# Shaping a minibinder to an HxlR-type helix-turn-helix protein

The binder covers a surface of a bacterial HTH hxlR-type domain-containing protein that runs from arginine-rich helices, across strands bearing valine and tyrosine, to a loop rich in proline and threonine.

Target sequence: MSLGHTDVPPNTQDKIQHGSNCPSGVREVLSLVGDKWSMQIVGALCNTPIRFNELRRIIDGISQRMLTRTLRELERSGLVSRTVTPTTPPSVEYALTPFGKTLIEPVKALADWAEKNYPTMSKAQERYDKNVK

Starting design, a 94-residue minibinder: SERIKKIKEDLKLVKAIKKFLKEALKKLEKGDKKIFKSPKWFDNYGNQLGDLRYMAEAYMDEDDEEYDDEFDDLEKALKLADKIEKKAKKLLKQ

Computed backbone of the complex, before any changes:
Amino acid sequence: MSLGHTDVPPNTQDKIQHGSNCPSGVREVLSLVGDKWSMQIVGALCNTPIRFNELRRIIDGISQRMLTRTLRELERSGLVSRTVTPTTPPSVEYALTPFGKTLIEPVKALADWAEKNYPTMSKAQERYDKNVK
Amino acid sequence: SERIKKIKEDLKLVKAIKKFLKEALKKLEKGDKKIFKSPKWFDNYGNQLGDLRYMAEAYMDEDDEEYDDEFDDLEKALKLADKIEKKAKKLLKQ
């Protein structure tokens, strides 16, 4: 009978997902895609291209400035594309690239965890706030 | 080359946005306010502002902070479009 625990043995080189030992490139990727606005944009774009103003309405609390900055960084990183139809008025839609679509499953997994554990986290925060304040 | 293609695409976009804004301004100058009662027109306007701001982040310095989310003045939006167009053209010349 095997241990059945891990498919990846513990060693320094093969376990680069752990903490402060992440390569700097991985840390930069996690900083971008782990941002709360990035994850919500990926979620909003998962099924269909969407125009700017609709994205702003879907993502509760995002400012136009923050939406702009996040979309530009996602585009710069190859995760989002813009499609321009040069009509009057012009139509600009944002969509996940094929590379960007690879984020749908990780983002959904994190969203599922958050939904399951939100009540537990809320109770802990309430307890902390009553004891610290 | 890829950067030049993007600048040329942005130039086409900002010119189309200017046309949209100029048409709205002409109607306002004539006292025709029918489009300004339309929720659909305001939704399109919001998209055009978002597209202008998207381009402004690429072409404008942060010192040009007069361009914010609260553009409710067509003349200010047109001025931003003009500045973006000028910057894009300058970059194409080197």
């Amino acid at each position: 009978m095997s241990l059945g625990h891990t498919d990846v043995p513990p060693n320094t080189q093969d376990k680069i997902q752990h903490g402060s030992n992440c390569p700097s490139g991985v840390r930069e990727v996690l900083s971008l895609v782990g941002d709360k606005w990035s994850m919500q944009i990926v979620g909003a774009l998962c099924n269909t291209p969407i125009r700017f103003n609709e994205l702003r309405r879907i993502i509760d609390g995002i400012s136009q400035r923050m939406l702009t900055r996040t979309l530009r960084e996602l585009e710069r990183s190859g995760l989002v594309s813009r499609t321009v139809t040069p009509t009057t008025p012009p139509s600009v839609e944002y969509a996940l690239t094929p590379f960007g679509k690879t984020l749908i499953e990780p983002v959904k997994a994190l969203a599922d965890w958050a939904e399951k554990n939100y009540p537990t986290m809320s109770k802990a925060q309430e307890r902390y706030d009553k004891n610290v304040k | 080359s890829e950067r030049i293609k993007k600048i040329k695409e942005d130039l086409k976009l900002v010119k189309a946005i200017k046309k949209f804004l100029k048409e709205a301004l002409k109607k306002l100058e004539k006292g025709d306010k029918k489009i300004f009662k339309s929720p659909k027109w305001f939704d399109n306007y919001g998209n055009q502002l978002g597209d202008l701001r998207y381009m402004a982040e690429a072409y404008m310095d942060e010192d040009d902070e007069e361009y914010d989310d609260e553009f409710d003045d067509l003349e200010k939006a047109l001025k931003l479009a003009d500045k973006i167009e000028k910057k894009a053209k300058k970059l194409l010349k080197q």

All structures and outcomes here come from computation, not from measurements of binding.

At the start, binder helix 1 forms salt bridges from Lys6 to target Glu75 and from Asp10 to target Arg82, while its Leu13, Ala16 and Phe20 lie along target Pro89, Pro90 and Val92. Helix 3 makes polar contacts around target Asn53 and Pro90, then crosses the target helix that carries Thr68 and Arg72. Each variant is built on the best design so far and compared with it.

## Along the target's helices and strands

The variant G50L+E57K has a strongly negative predicted effect. In binder helix 3, Gly50 originally grazes target Phe52 and Gln64, and Glu57 rests against target Thr68 and Arg72. The variant has no reliable docked position. Leucine may crowd a tight space and lysine may be repelled by the arginines, but the two changes cannot be separated.

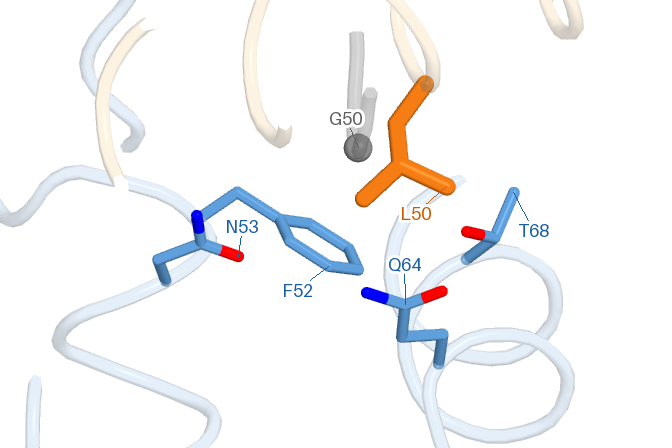
G50L near target Phe52, Asn53, Gln64 and Thr68, with the old side chain gray, the new one orange and target residues blue. Throughout, dashed lines are the polar contacts of just the one model drawn; the discussion ignores those that don't recur across predictions.

For E9I, the predicted effect is negative. Glu9 in binder helix 1 has no stable contact with the target, and with isoleucine there the complex cannot be modelled confidently. The contacts offer no explanation, and the starting design stays.

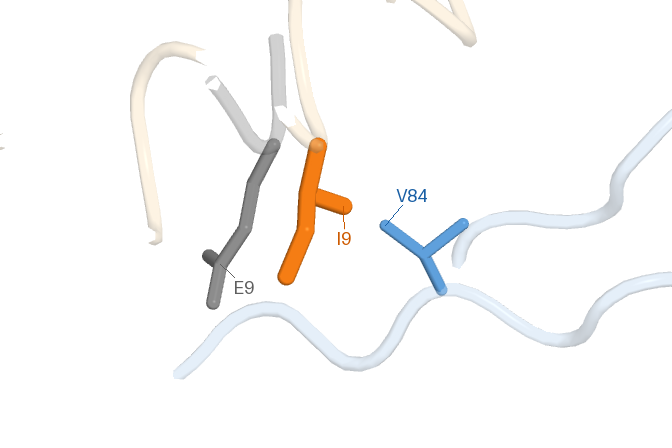
E9I beside target Val84.

E9I+E57M has a positive predicted effect and becomes the best design so far. Binder Ile9 now lies against target Val84. Met57 keeps the glutamate's contacts with target Thr68 and Arg72 and adds Arg69, while binder Asp63 gains contact with target Arg65 and a salt bridge to Arg69.

Arginine has a hydrocarbon stretch below its charged tip, which a flexible methionine may cover well. Since E9I alone is unfavorable, E57M makes the difference here, though whether it needs Ile9 is untested.

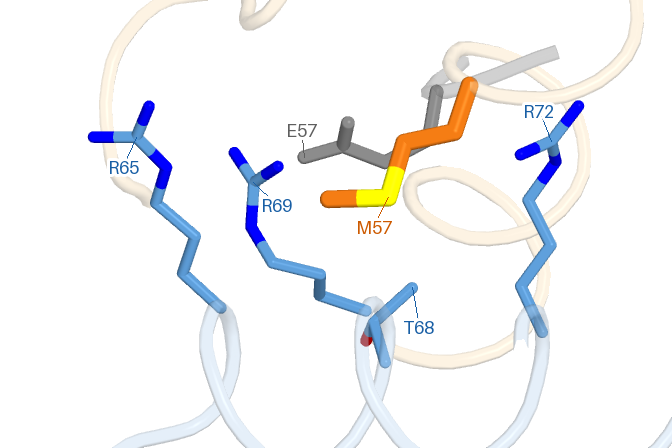
E57M among target Arg65, Thr68, Arg69 and Arg72.

With R53Q, the predicted effect is about neutral, and arginine stays. Arg53 in binder helix 3 hydrogen-bonds to target Gln64 and lies against both Gln64 and Thr68, whereas glutamine keeps only Thr68. Removing a positive charge near a basic surface may offset the lost contact.

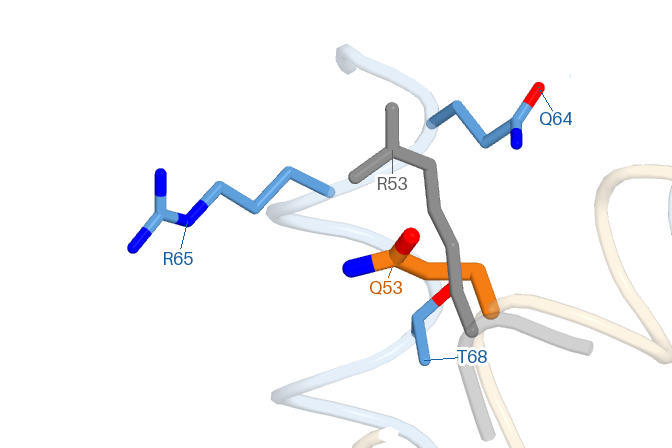
R53Q with target Gln64, Arg65 and Thr68.

The predicted effect of K6V is strongly negative. Lys6 in binder helix 1 forms a salt bridge with target Glu75, which a short, uncharged valine cannot make. The binder's placement becomes uncertain, suggesting that this charge pair helps position the helix.

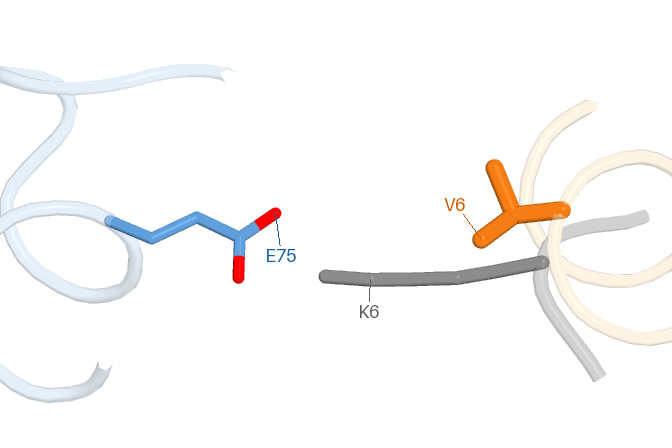
K6V opposite target Glu75.

D51E has a strongly positive predicted effect and is carried forward. Asp51 in binder helix 3 touches only target Val92. Glutamate keeps that contact, forms a salt bridge with target Arg82, and both rests against and hydrogen-bonds to target Tyr94. Its extra methylene apparently brings the same charge within reach of these partners.

Elsewhere, binder Lys19 settles against target Thr88 and binder Gln48 against target Pro90, while binder Asn44 loses its hydrogen bond to target Arg51.

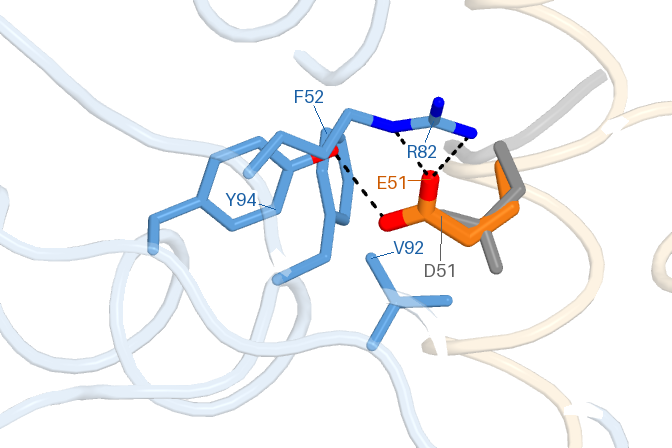
D51E with target Phe52, Arg82, Val92 and Tyr94.

## The binder's loops and the rim of the interface

For G31D, the predicted effect is negative. Neither residue engages the target from this binder loop, yet the binder loses Lys19's contact with target Thr88 and Asp63's salt bridge, which in the best design so far goes to target Arg65. Glycine may allow a backbone turn that aspartate disfavors, but no direct contact explains the result.

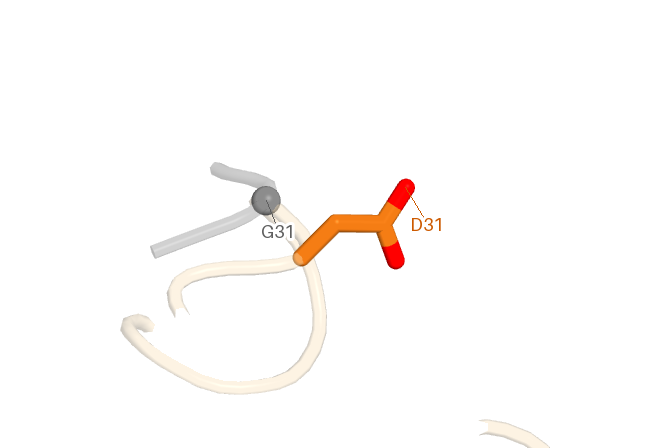
G31D, with no target residue close enough to be drawn.

M57Y yields a negative predicted effect. In the best design so far, binder Met57 lies on target Thr68 and Arg69, while tyrosine meets Arg69 and Arg72. The same binder Lys19 and Asp63 interactions disappear. A rigid ring may follow this helical surface less well than methionine does.

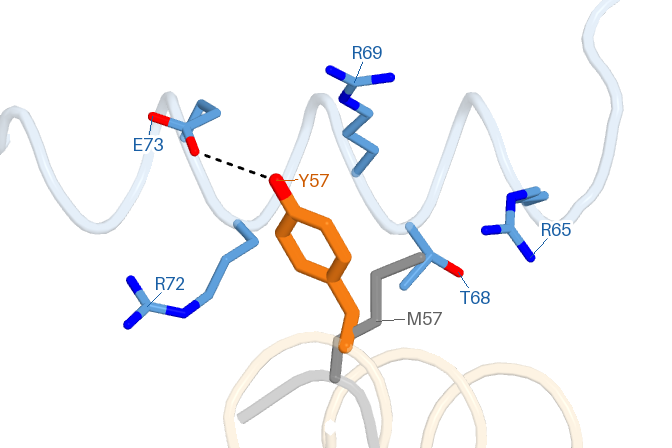
M57Y facing target Arg65, Thr68, Arg69, Arg72 and Glu73.

The predicted effect of D61P+L91P is negative. Binder positions 61, in a loop, and 91, in helix 4, have no lasting target contact before or after, though the binder's Lys19 contact and Asp63 salt bridge drop out again. Proline restricts the backbone and disrupts helical hydrogen bonding, so either change could disturb the fold.

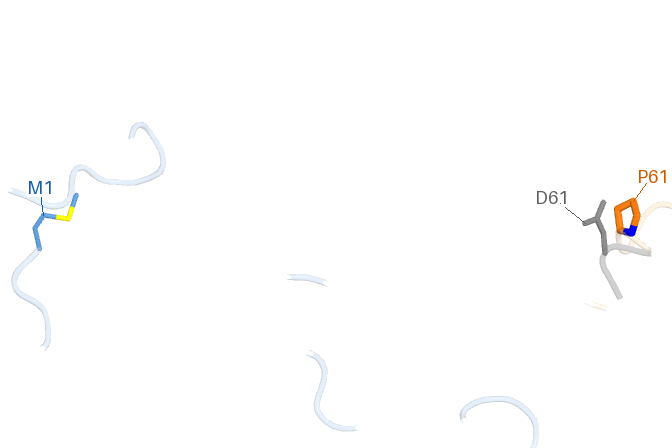
D61P with target Met1.

## Around the target's proline-rich loop

With K12M, the predicted effect is negative. Lys12 in binder helix 1 leans on target Pro86, but methionine finds no steady partner, and the binder's Lys19 contact and Asp63 salt bridge are also lost. A more hydrophobic side chain does not necessarily sit better against a proline.

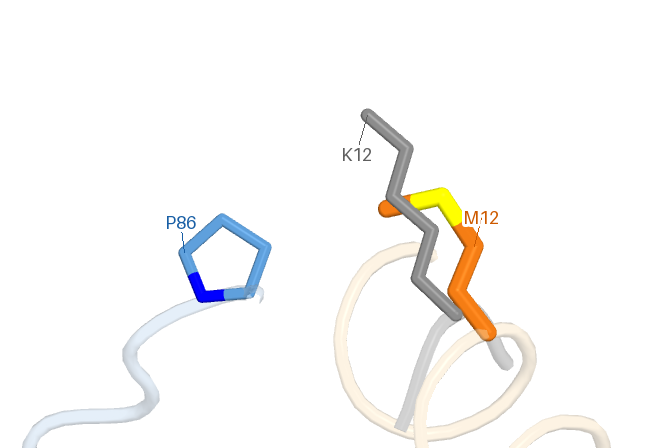
K12M beside target Pro86.

A16V+D63Q has a large negative predicted effect. Ala16 in binder helix 1 touches target Pro86 and Pro90, while valine keeps only Pro90. In the binder loop, Gln63 gives up the aspartate's contact and salt bridge with target Arg65. Binder Lys19 also leaves target Thr88, and binder Gln48 loses its hydrogen bond to the target Pro90 backbone. Crowding by valine, loss of charge or both could be responsible.

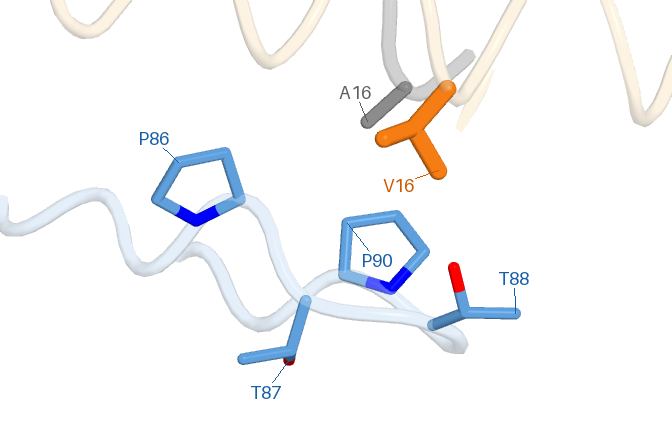
A16V near target Pro86, Thr87, Thr88 and Pro90.

For Q48F, the predicted effect is strongly negative. Gln48 in binder helix 3 rests on target Pro90 and hydrogen-bonds to its backbone. With phenylalanine, no dependable arrangement of the complex emerges. The ring cannot supply that bond and may be too bulky for the space.

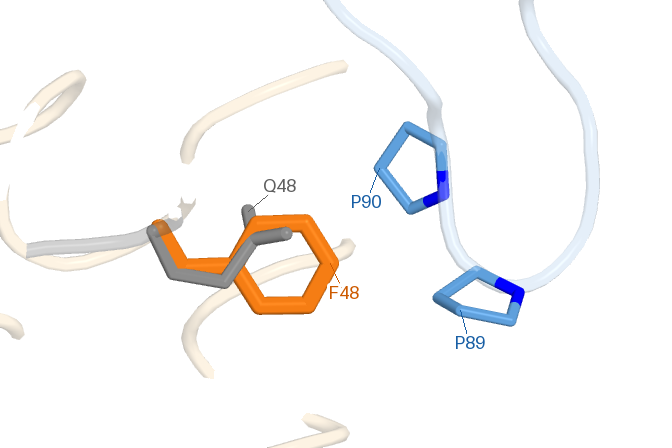
Q48F next to target Pro89 and Pro90.

## Across the face of binder helices 1 and 3

K6Q+G50K produces a strongly negative predicted effect. Binder Lys6 pairs with target Glu75 beforehand, and binder Gly50 sits just within reach of target Phe52, Gln64 and Thr68. Afterward the binder cannot be placed with confidence. Loss of the charge pair and crowding at position 50 both fit the earlier variants, but neither is isolated here.

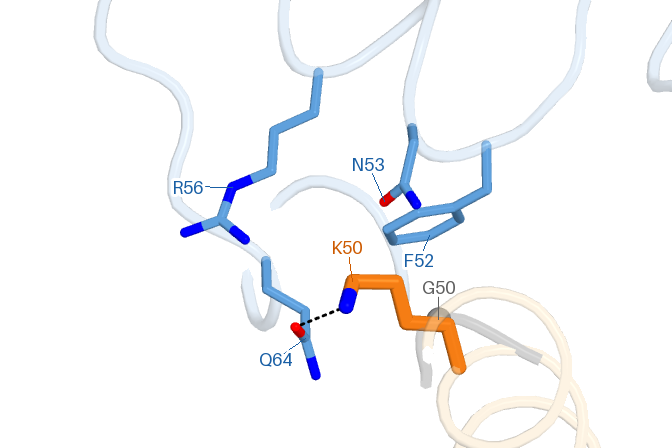
G50K with target Phe52, Asn53, Arg56 and Gln64.

The predicted effect of R3E+K19A is negative. Both changes lie in binder helix 1, where position 3 has no regular target partner with either residue. Alanine at 19 loses the lysine's contact with target Thr88, and binder Asp63 loses its salt bridge. The shorter side chain is a plausible cause, although the charge reversal may contribute.

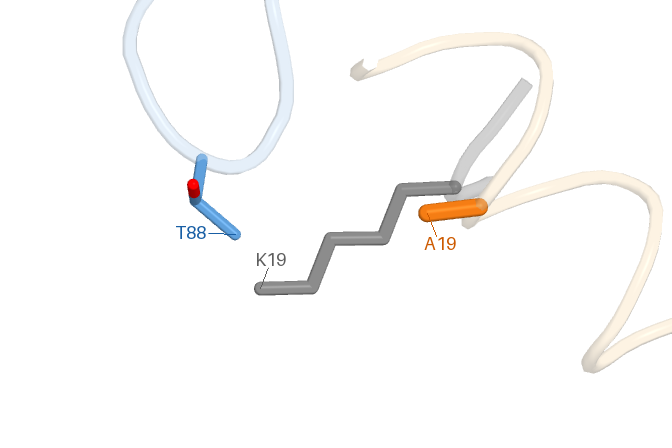
K19A beside target Thr88.

A58Y carries a large negative predicted effect. Ala58 in binder helix 3 only brushes target Arg72, and tyrosine makes fuller contact with it. However, binder Lys6 now sits near the like charge of target Arg82, and the binder's Lys19 contact and Asp63 salt bridge vanish. The ring may gain its local contact by shifting the rest of the interface.

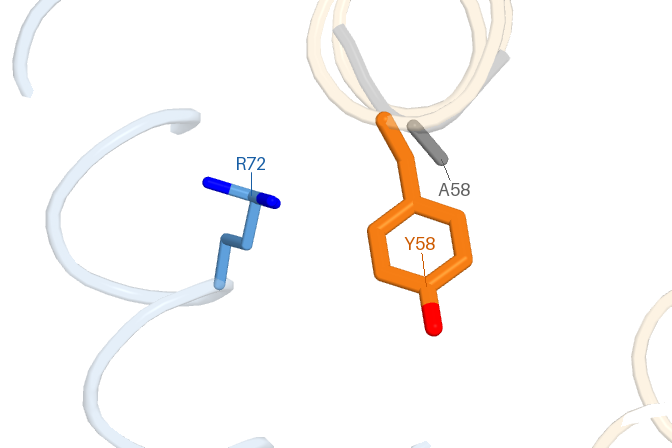
A58Y opposite target Arg72.

For I17F, the predicted effect is negative. Ile17 in binder helix 1 lightly touches target Pro90, while phenylalanine holds no stable contact. Binder Gln48 loses both its packing and its hydrogen bond at Pro90, and binder Lys19 leaves target Thr88. The larger side chain probably unsettles its neighbors against the target loop.

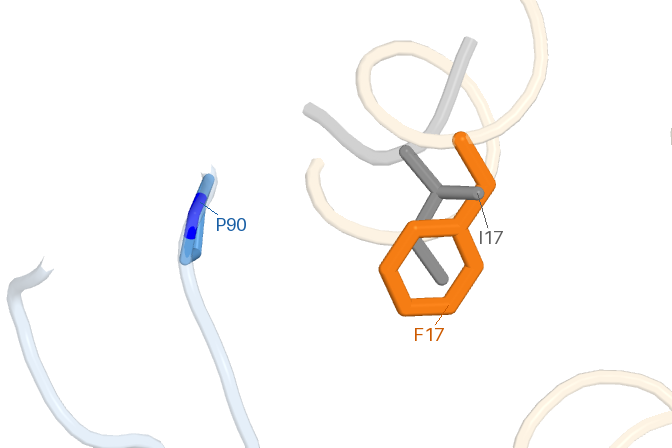
I17F near target Pro90.

R53M has a positive predicted effect and joins the best design so far. Like the arginine, binder Met53 lies against target Gln64 and Thr68, and nearby binder Met57 gains contact with target Arg65. Methionine plausibly preserves the packing while removing a positive charge beside the target's arginines. Glutamine also removes that charge but loses Gln64, which may explain its neutral result in an earlier background.

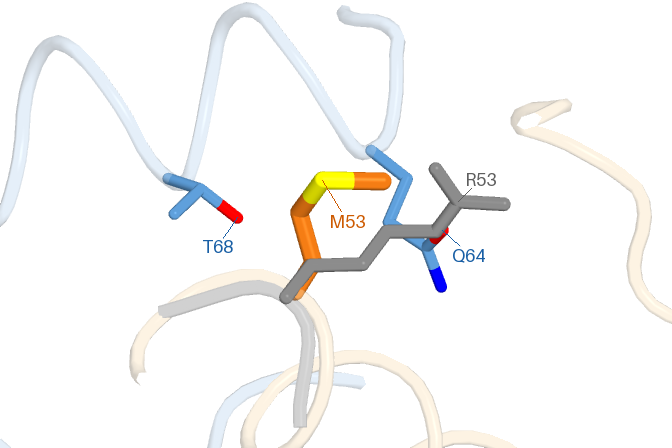
R53M with target Gln64 and Thr68.

With L13F, the predicted effect is strongly negative. Leu13 in binder helix 1 nestles among target Val84, Pro90 and Val92. Phenylalanine loses Val84, as does binder Ile9, and the salt bridges from binder Lys6 and Asp10 to target Glu75 and Arg82 break. New contacts from binder Gln48 to target Pro89 and binder Met53 to target Arg65 do not compensate. The ring seems to lever part of helix 1 away.

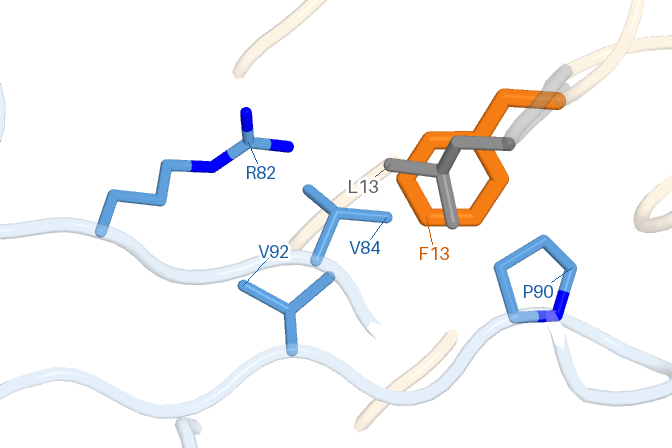
L13F among target Arg82, Val84, Pro90 and Val92.

The predicted effect of D43E is negative. In binder helix 3, either acid hydrogen-bonds to target Asn53 and forms a salt bridge with target Arg57, and glutamate adds packing against Asn53. Yet binder Lys6 loses its salt bridge to target Glu75. Aspartate already reaches its partners here, so extra length may nudge the binder out of register.

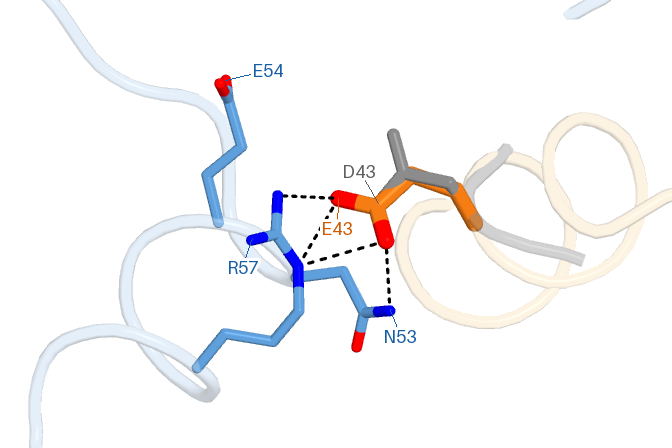
D43E with target Asn53, Glu54 and Arg57.

## The interface as a whole

The best design overall carries E9I+D51E+R53M+E57M. Relative to the start, the combined predicted effect is strongly positive, and the interface is modelled with confidence.

Final sequence: SERIKKIKIDLKLVKAIKKFLKEALKKLEKGDKKIFKSPKWFDNYGNQLGELMYMAMAYMDEDDEEYDDEFDDLEKALKLADKIEKKAKKLLKQ

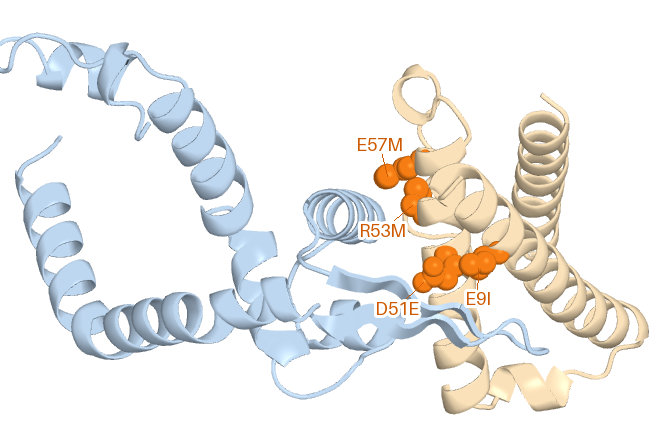
The whole final complex, with the target pale blue, the binder pale orange and side chains that differ from the start as orange spheres.

The predictions favor a binder whose charged side chains match their partners in both sign and reach. Binder Lys6 meets target Glu75, binder Asp10 and Glu51 meet target Arg82, and binder Asp43 meets target Arg57. Position 51 prefers the longer acid, which also reaches target Tyr94, while position 43 prefers the shorter.

Along the target helix from Gln64 to Arg72, they favor flexible, uncharged methionines at binder positions 53 and 57, flanking Tyr54. Against the target's strands and proline-rich loop, they favor modest nonpolar side chains at binder Leu13, Ala16 and Ile17, a backbone hydrogen bond from Gln48, and Lys12 and Lys19 at the rim. Binder Ile9 is supported only alongside Met57.

The changes to avoid are aromatic rings at binder positions 13, 17, 48, 57 and 58, loss of the charge at Lys6, and aspartate in place of Gly31. Large residues at binder position 50 and new prolines also look unfavorable, though that evidence comes only from paired changes.